Designing a minibinder against bacterial TsaE

Our target is TsaE, the ATPase subunit of the bacterial complex that adds a threonylcarbamoyl group to adenosine 37 of tRNA.

Target sequence: MIIKANLDNLDLVVNEFGDNGIYLLQGDLASGKTTLVNKIANKKLNQKAISPTFSVLNTYKNDTNTIYHYDIYQKGTKVFIENGLFENLFNDGLHLIEWADDDFIKILEQFALEYKIVKISTNNEGRLYEFS

Starting binder, a helical protein of 85 residues: MSDLARLIRALRRLLFYYQFLSDDHPDKVREAREEVRRAARGGDPEIEELLREFEESSNSDPETRERLAERFSEAIRAARRAERA

In silico complex, binder last:
């Protein structure tokens, strides 16, 4: 499924995210991954999200929902596991992961954790969001 | 939480500690094994065999450890299929 959107109608993309599950956000630097997460956090929790590039994980929650926002670009999959963060994926909630690599995906499959991939690309009219 | 959901969570925790923490935290591995046993409620002979093989493989070579980890992965997948049925 492919959705074409820009900042003004990004709710079309946000509405495809459930309240639970693992979503791998794929796209180059500046593709809009963190902007999408901020919109999701605002819609579902009325909260602002910021990039977890250096913290690796930011958690946002209210009485009903929890969003876990991960960025493994700086530290990679090995350090993510060594810091005990992988175990967090066993919890209920919405897990949004930026920069997951093939090793990360392999481990998800080893633990039988279901995931969806959201590929974000740009064209001259906005962004394309491909759900698979 | 359903009994199968508890079993799936316990199996994932045991696999995680087995793969990444077993040499450092044997008490956590023991606790995870007990969680699996409780969640299975003594009713699944395949889980009991898996736990027995796990207890007997403590210093096995890398290939043996990889095969046992795959056995845990299959047990998790089987429990997931049962949960969906």
């Amino acid at each position: 499924m492919i959705i074409k959107a820009n900042l003004d109608n990004l709710d079309l993309v946000v509405n495809e995210f459930g309240d639970n599950g693992i979503y791998l956000l794929q796209g180059d630097l500046a593709s809009g991954k963190t902007t999408l997460v901020n919109k999701i956090a605002n819609k579902k929790l009325n909260q602002k999200a910021i990039s977890p590039t250096f913290s690796v994980l930011n958690t946002y929650k209210n009485d009903t929902n929890t969003i876990y926002h991960y960025d493994i670009y700086q530290k990679g999959t090995k350090v993510f596991i060594e810091n005990g963060l992988f175990e967090n994926l066993f919890n209920d909630g919405l897990h949004l992961i930026e920069w997951a690599d093939d090793d990360f995906i392999k481990i998800l499959e080893q633990f039988a954790l279901e995931y969806k991939i959201v590929k974000i690309s740009t064209n001259n009219e906005g962004r394309l969001y491909e759900f698979s | 939480m359903s009994d199968l959901a508890r079993l799936i969570r316990a199996l994932r925790r045991l696999l995680f500690y087995y793969q990444f923490l077993s040499d450092d935290h044997p008490d956590k591995v023991r606790e995870a094994r007990e969680e699996v046993r409780r969640a299975a409620r003594g009713g699944d002979p395949e889980i009991e065999e898996l736990l027995r093989e796990f207890e007997e493989s403590s210093n096995s070579d890398p290939e043996t450890r990889e095969r046992l980890a795959e056995r845990f992965s299959e047990a998790i997948r089987a429990a997931r299929r049962a949960e969906r049925a």

The site is a largely helical surface where the target's Ile81, Phe86, Phe90 and Phe111 lie beside polar Glu87 and Gln110, with a loop running from Ala112 to Glu114. The binder meets it with helices 1 and 4. Every structure here is computed, and every effect on binding is a model's assessment of the predicted interface, not a measurement. In each round, a script makes substitutions in the running best, and we compare the variant with that design.

Round 1. We begin with Q19N and R80H. In helix 1, the binder's Gln19 only grazes target Gln110, while Arg80 in helix 4 forms a salt bridge with target Glu114. The variant ranks lower, so we keep the starting design. Asn19 finds no steady partner, and His80 merely brushes target Ala112. Both side chains have lost reach, but we cannot tell which change matters.

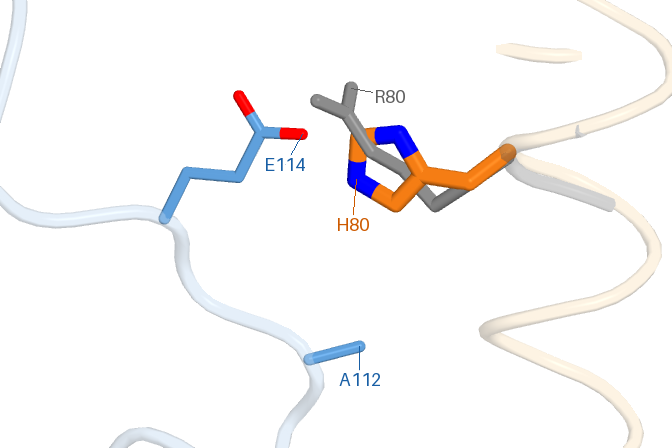
R80H near target Ala112 and Glu114, with the old side chain in gray, the new one in orange and target residues in blue. In every panel, a dashed line is a polar contact in that particular model; the text counts only contacts that most of the models share.

Round 2. Next come R12Y and R80I. Arg80 pairs with target Glu114. Arg12, in helix 1, lies against the target's Phe90, Phe111 and Leu113 and hydrogen bonds to the backbone of Phe111 and Ala112. This is a much poorer predicted binder, with no reliable placement on the target. Arginine offers a flexible hydrocarbon stem tipped with hydrogen bond donors, a combination tyrosine probably cannot imitate, though Ile80 may contribute.

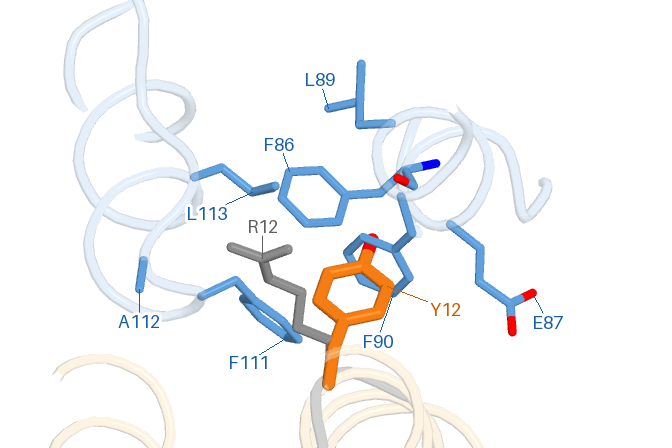
R12Y laid onto the earlier pose, among target residues including Phe90, Phe111, Ala112 and Leu113.

Round 3. Now take F16L and S22A. The binder's Phe16 sits in helix 1 against target Ile81, Phe86, Glu87, Phe90 and Phe111; Ser22 is in a loop, without steady target contact. The modelled interface improves, and this becomes the running best. Leu16 keeps Glu87, Phe90 and Phe111, Ala22 stays clear of the target, and the binder's Arg13 now rests on Phe90. Perhaps the smaller leucine lets the helix settle more comfortably, although the gain belongs to the pair.

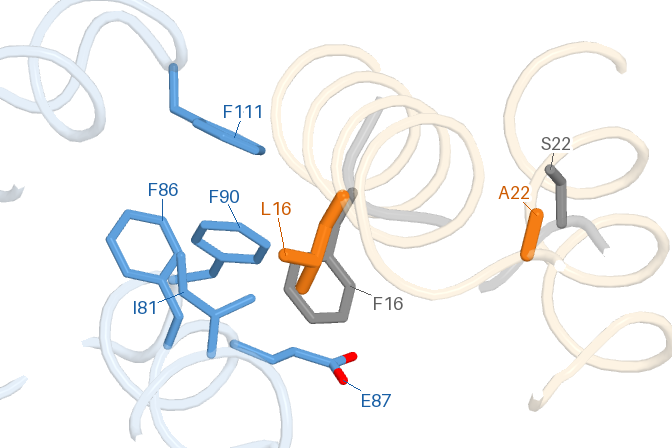
F16L and S22A, with target Ile81, Phe86, Glu87, Phe90 and Phe111.

Round 4. L16F comes with E48D. Leu16 touches target Glu87, Phe90 and Phe111, whereas Glu48 in helix 3 has no lasting target contact. The variant ranks far lower and is dropped. Phe16 regains target Ile81 and Phe86, but the binder's Phe20 loses its contact with target Ile107. Asp48, still off the interface, could play a part, yet both comparisons favor leucine at 16. Touching more of the target need not mean fitting it better.

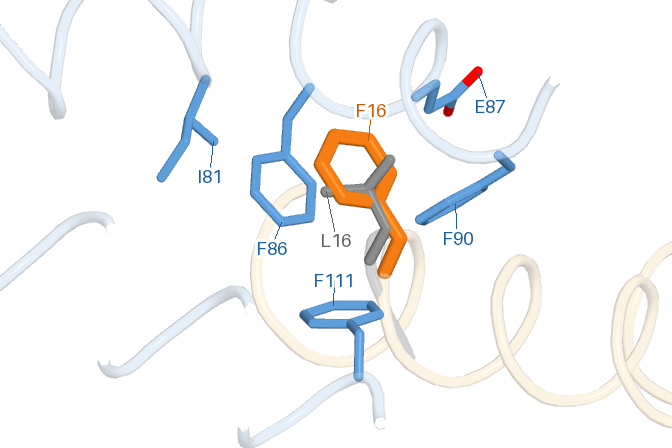
L16F beside target Ile81, Phe86, Glu87, Phe90 and Phe111.

Round 5. R9E and Y17E both change helix 1. In the running best, Arg9 hydrogen bonds to target Asn91 and the backbone of Phe90, and Tyr17 leans on target Glu87 and hydrogen bonds to it. The modelled interface deteriorates. Neither glutamate engages the target, and the binder's Arg13 and Leu16 come off Phe90, despite some new contacts from helix 4. A likely explanation is that donors have given way to negative charges near an acidic target residue.

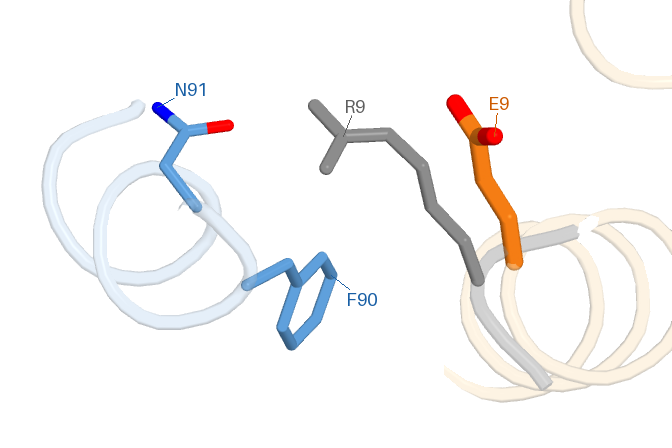
R9E with target Phe90 and Asn91.

Round 6. Consider Q19H and I76F. The binder's Gln19 now hydrogen bonds to target Gln110, and Ile76 in helix 4 rests on target Ala112. We get a much poorer predicted binder, whose position on the target is uncertain. Histidine may miss the hydrogen bond, or phenylalanine may crowd the target's loop, but there are no trustworthy contacts to decide between them.

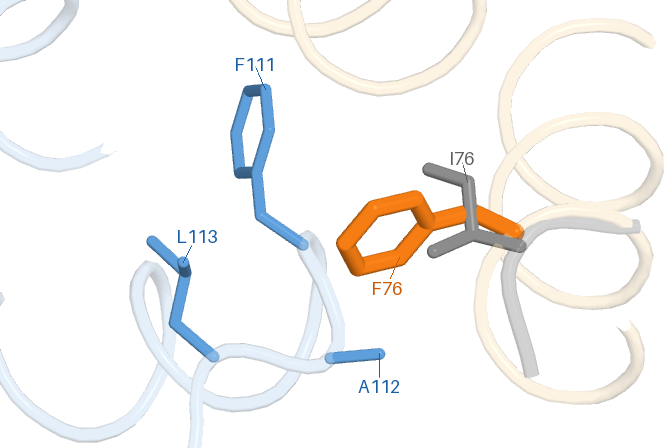
I76F laid onto the earlier pose, near target Phe111, Ala112 and Leu113.

Round 7. L7V changes helix 1 and G43K changes a loop, at positions with no steady target contact. The variant ranks higher, and we carry both forward. Neither new residue engages the target, but the binder's Leu15 and Ser73 gain packing against target Gln110. A small adjustment in the binder's fold is possible; the contacts do not really explain the gain.

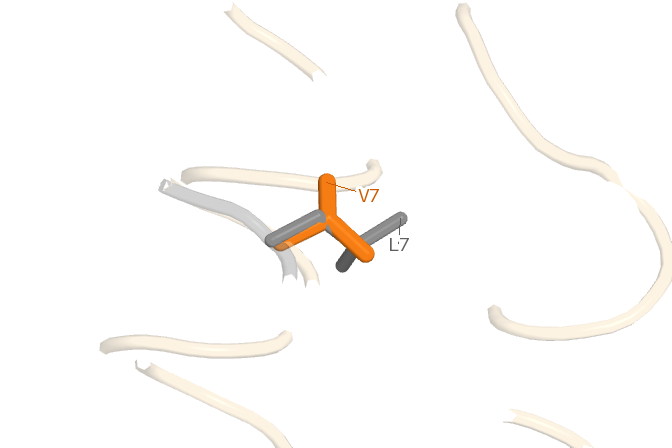
L7V, with no target residue close enough to be drawn.

Round 8. Here we have R9Y and L15R, both in helix 1. Arg9 hydrogen bonds to the target at Phe90 and Asn91, and Leu15 lies on target Gln110 and Phe111. The modelled interface deteriorates sharply. Tyr9 packs on Phe90 but loses the hydrogen bonds. Arg15 keeps leucine's partners and adds a hydrogen bond to the Gln110 backbone, while the binder's Ser73 stops packing there. That new bond may be poor compensation for putting a charge beside a hydrophobic ring.

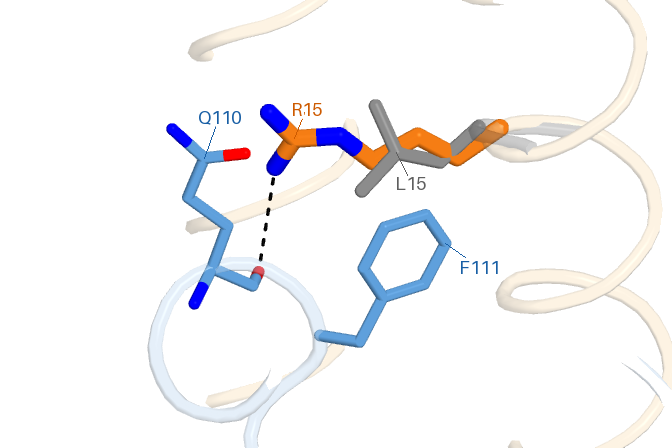
L15R against target Gln110 and Phe111.

Round 9. L15F and F20Q move an aromatic ring along helix 1. Leu15 covers target Gln110 and Phe111, and Phe20 covers target Ile81, Ile107 and Phe111. The design ranks far lower, and its pose shifts. Phe15 keeps only Phe111, while Gln20 keeps only the isoleucines. The binder's Asp24 gains a salt bridge with target Lys78, but Arg9 loses its hydrogen bonds and Arg12 loses its bond to Phe111. Reshaping this hydrophobic face seems to unseat the polar contacts further along.

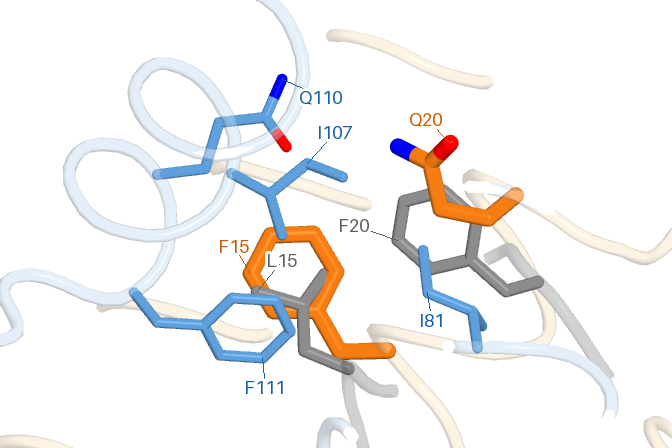
F20Q and L15F with target Ile81, Ile107, Gln110 and Phe111.

Round 10. We pair L15R with R77K. Leu15 packs on target Gln110 and Phe111; Arg77 in helix 4 only skims target Glu109, Gln110 and Ala112. The result is a much poorer predicted binder. Arg15 again bonds to the Gln110 backbone, but the binder's Gln19 and Ser73 lose contacts with that residue, and Arg9 loses its bond to target Phe90. Since Lys77 is conservative and remains peripheral, suspicion falls on Arg15 disturbing its neighbors.

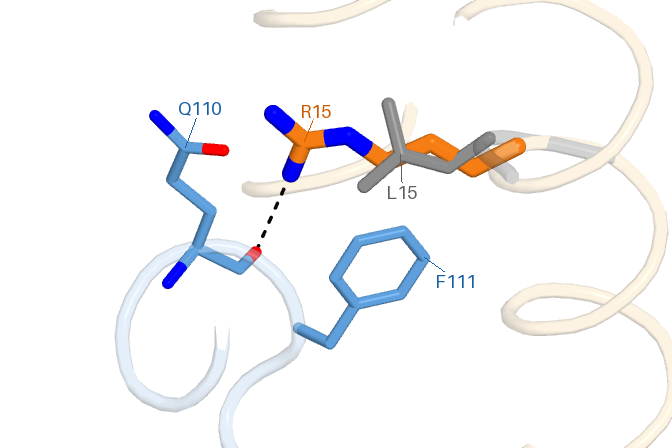
L15R next to target Gln110 and Phe111.

Round 11. R9F and R12F replace arginines that hydrogen bond to the target backbone, Arg9 at Phe90 and Arg12 at Phe111 and Ala112. The modelled interface deteriorates badly, and the binder shifts. Both rings pack on target Glu87 and Phe90, with Phe12 also reaching Phe86 and Phe111, while the binder's Arg13 and Leu16 leave Phe90. Rings can cover this surface, but without hydrogen bond donors they probably cannot hold the helix in register.

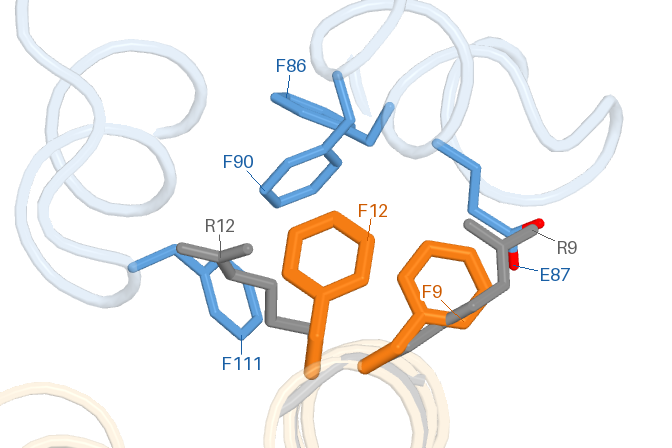
R12F and R9F, with the old binder laid onto the new pose, beside target Phe86, Glu87, Phe90 and Phe111.

Round 12. This time L15R accompanies A40L. Leu15 sits on target Gln110 and Phe111, and Ala40 in helix 2 makes no steady target contact. The variant ranks far lower, and the model cannot place it with confidence. Arginine at 15 is a recurring suspect, although the larger Leu40 could also strain the binder's fold.

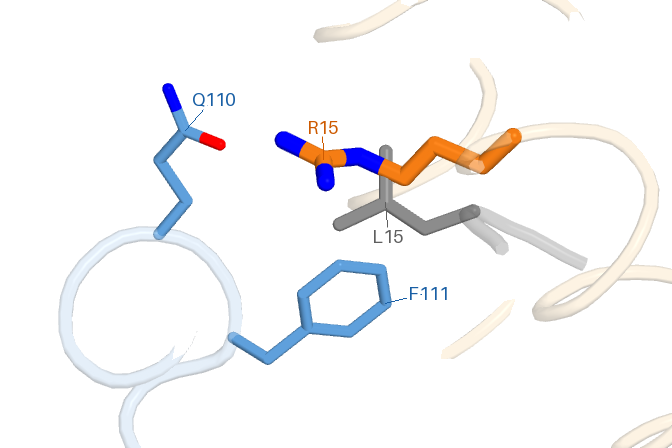
L15R with target Gln110 and Phe111.

Round 13. Now L15R joins F20Y. Leu15 and Phe20 share target Phe111, with Leu15 also touching Gln110 and Phe20 touching Ile81 and Ile107. This is a far poorer predicted binder. Arg15 retains the packing, but Tyr20 loses Phe111, and the binder's Arg9 and Gln19 lose their hydrogen bonds. Added polarity on both sides of Phe111 plausibly spoils the fit, though we cannot judge the tyrosine separately.

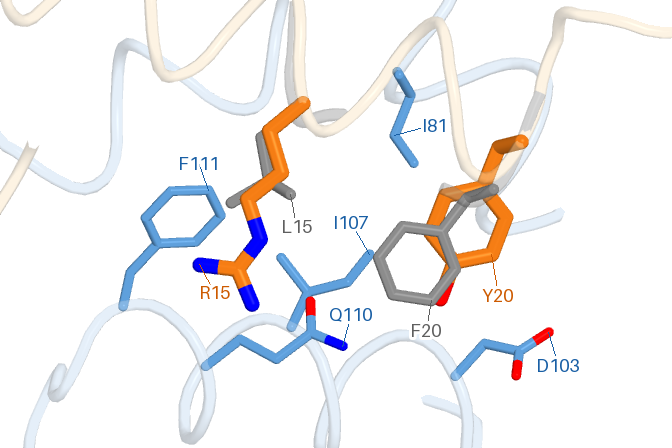
F20Y and L15R, with the old binder laid onto the new pose, near target Ile81, Asp103, Ile107, Gln110 and Phe111.

Round 14. Take S57N and R80A. Ser57 is a loop residue with no steady target partner, and Arg80 makes the salt bridge to target Glu114. The variant ranks about level, so the running best stays. Asn57 remains off the interface, Ala80 just brushes target Ala112, and the binder's Ile76 stops packing there. The salt bridge appears dispensable, perhaps because the binder's Arg84 also pairs with Glu114 in the running best. Its loss alone is therefore an unlikely explanation for rounds 1 and 2.

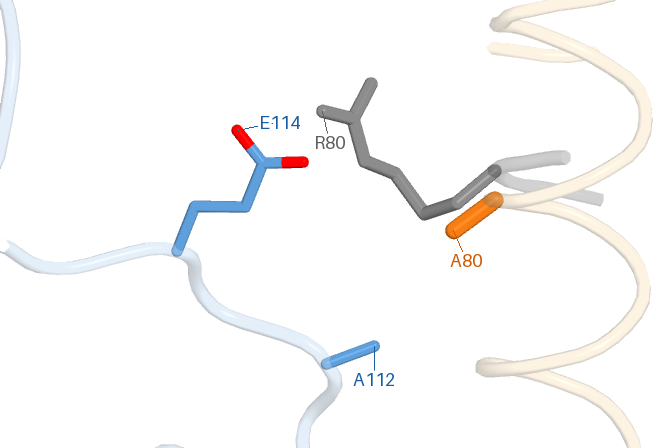
R80A near target Ala112 and Glu114.

Round 15. R12N and L15F alter neighbors on one face of helix 1. Both old residues touch target Phe111, with Arg12 also bonding to the target backbone and Leu15 resting on Gln110. The modelled interface deteriorates severely, leaving no dependable pose. Asparagine can donate hydrogen bonds but is probably too short to replace arginine, and phenylalanine may be too bulky at 15.

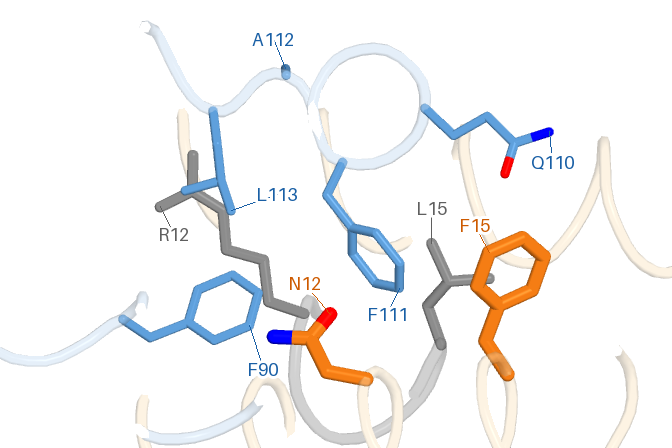
R12N and L15F with target Phe90, Gln110, Phe111, Ala112 and Leu113.

Round 16. We turn to Y17N and L21D. Tyr17 packs and hydrogen bonds against target Glu87, while Leu21, in the loop after helix 1, grazes target Ile81 and Glu82. The design ranks much lower. Neither replacement holds a target contact. As in round 5, a smaller residue at 17 fails to engage Glu87, and Asp21 may add repulsion from target Glu82.

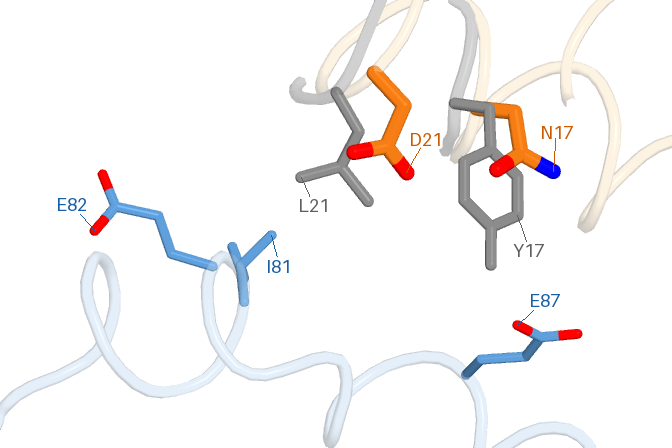
Y17N and L21D near target Ile81, Glu82 and Glu87.

Round 17. Next are R12M and R13I in helix 1. Arg12 combines packing with backbone hydrogen bonds around target Phe111; Arg13 lies on target Phe90 and Glu87 and forms a salt bridge with the latter. The variant is a much poorer predicted binder. Met12 keeps Phe90 and Phe111 but no hydrogen bonds, Ile13 merely packs on Glu87, and the binder's Leu16 moves toward target Ile81 and Ile107. Hydrophobic contact alone seems unable to replace these arginines.

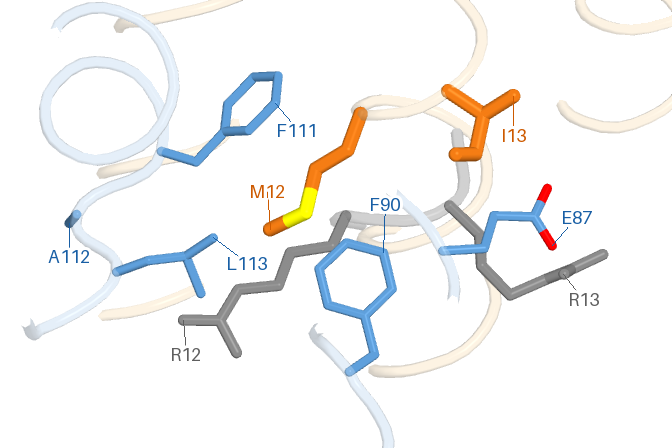
R12M and R13I with target Glu87, Phe90, Phe111, Ala112 and Leu113.

Round 18. L14T is paired with R77K. Leu14 in helix 1 has no steady target contact, and Arg77 lightly touches target Glu109, Gln110 and Ala112. The ranking is essentially unchanged, and we keep the running best. Thr14 stays off the target and Lys77 makes the same glancing contacts, though the binder's Ile76 slips off Ala112. Lysine seems tolerated here, which strengthens the case against Arg15 in round 10.

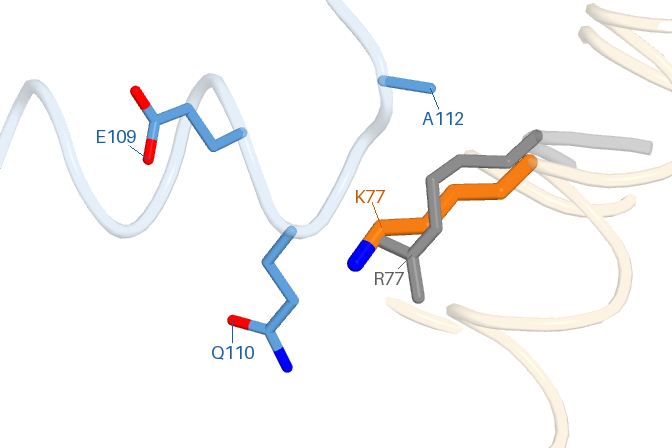
R77K beside target Glu109, Gln110 and Ala112.

Round 19. Consider L15T and I76Y. Leu15 lies against target Gln110 and Phe111, and Ile76 against target Ala112. The modelled interface deteriorates greatly, and the pose moves. Both new residues pack only on Phe111. The binder's Arg12 gives up its bond to that residue's backbone and pairs with target Glu87, while Arg9 loses its hydrogen bonds. Shrinking one side chain and enlarging the other may tip the binder out of position.

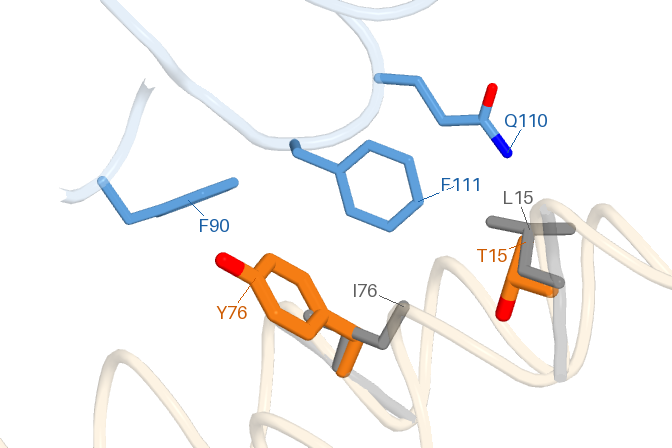
L15T and I76Y, with the old binder laid onto the new pose, near target Phe90, Gln110 and Phe111.

The best design overall comes from round 7 and carries L7V, F16L, S22A and G43K. It ranks far higher than the start, and its predicted interface is confident.

Final sequence: MSDLARVIRALRRLLLYYQFLADDHPDKVREAREEVRRAARGKDPEIEELLREFEESSNSDPETRERLAERFSEAIRAARRAERA

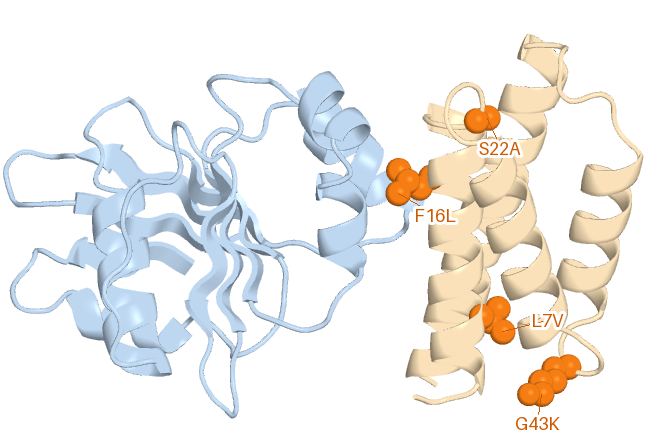
The final complex, with the target in pale blue, the binder in pale orange and side chains that differ from the start as orange spheres.

So what does this target want? Substitutions came in pairs, so individual preferences are inferences, but the predictions favor a helix that covers the target's Phe90 and Phe111 with well-fitted hydrophobic side chains. That means leucine at binder positions 15 and 16, and phenylalanine at 20 reaching target Ile81 and Ile107.

Around this patch, they favor long hydrogen bond donors. The binder's Arg12 packs while bonding to the target backbone at Phe111 and Ala112, Arg9 holds Phe90 and Asn91, Arg13 and Tyr17 engage Glu87, and Gln19 meets Gln110. Helix 4 contributes Ser73 at target Gln110 and Ile76 at Ala112, and appears more forgiving at positions 77 and 80.

The predictions argue against replacing the arginines of binder positions 9, 12 and 13, shortening 17, or adding acids near target Glu87. They also disfavor charge or a change of size at 15, added polarity at 20, and aromatic rings at 16 or 76. Throughout, a new contact counts for little when the helix loses its fit elsewhere.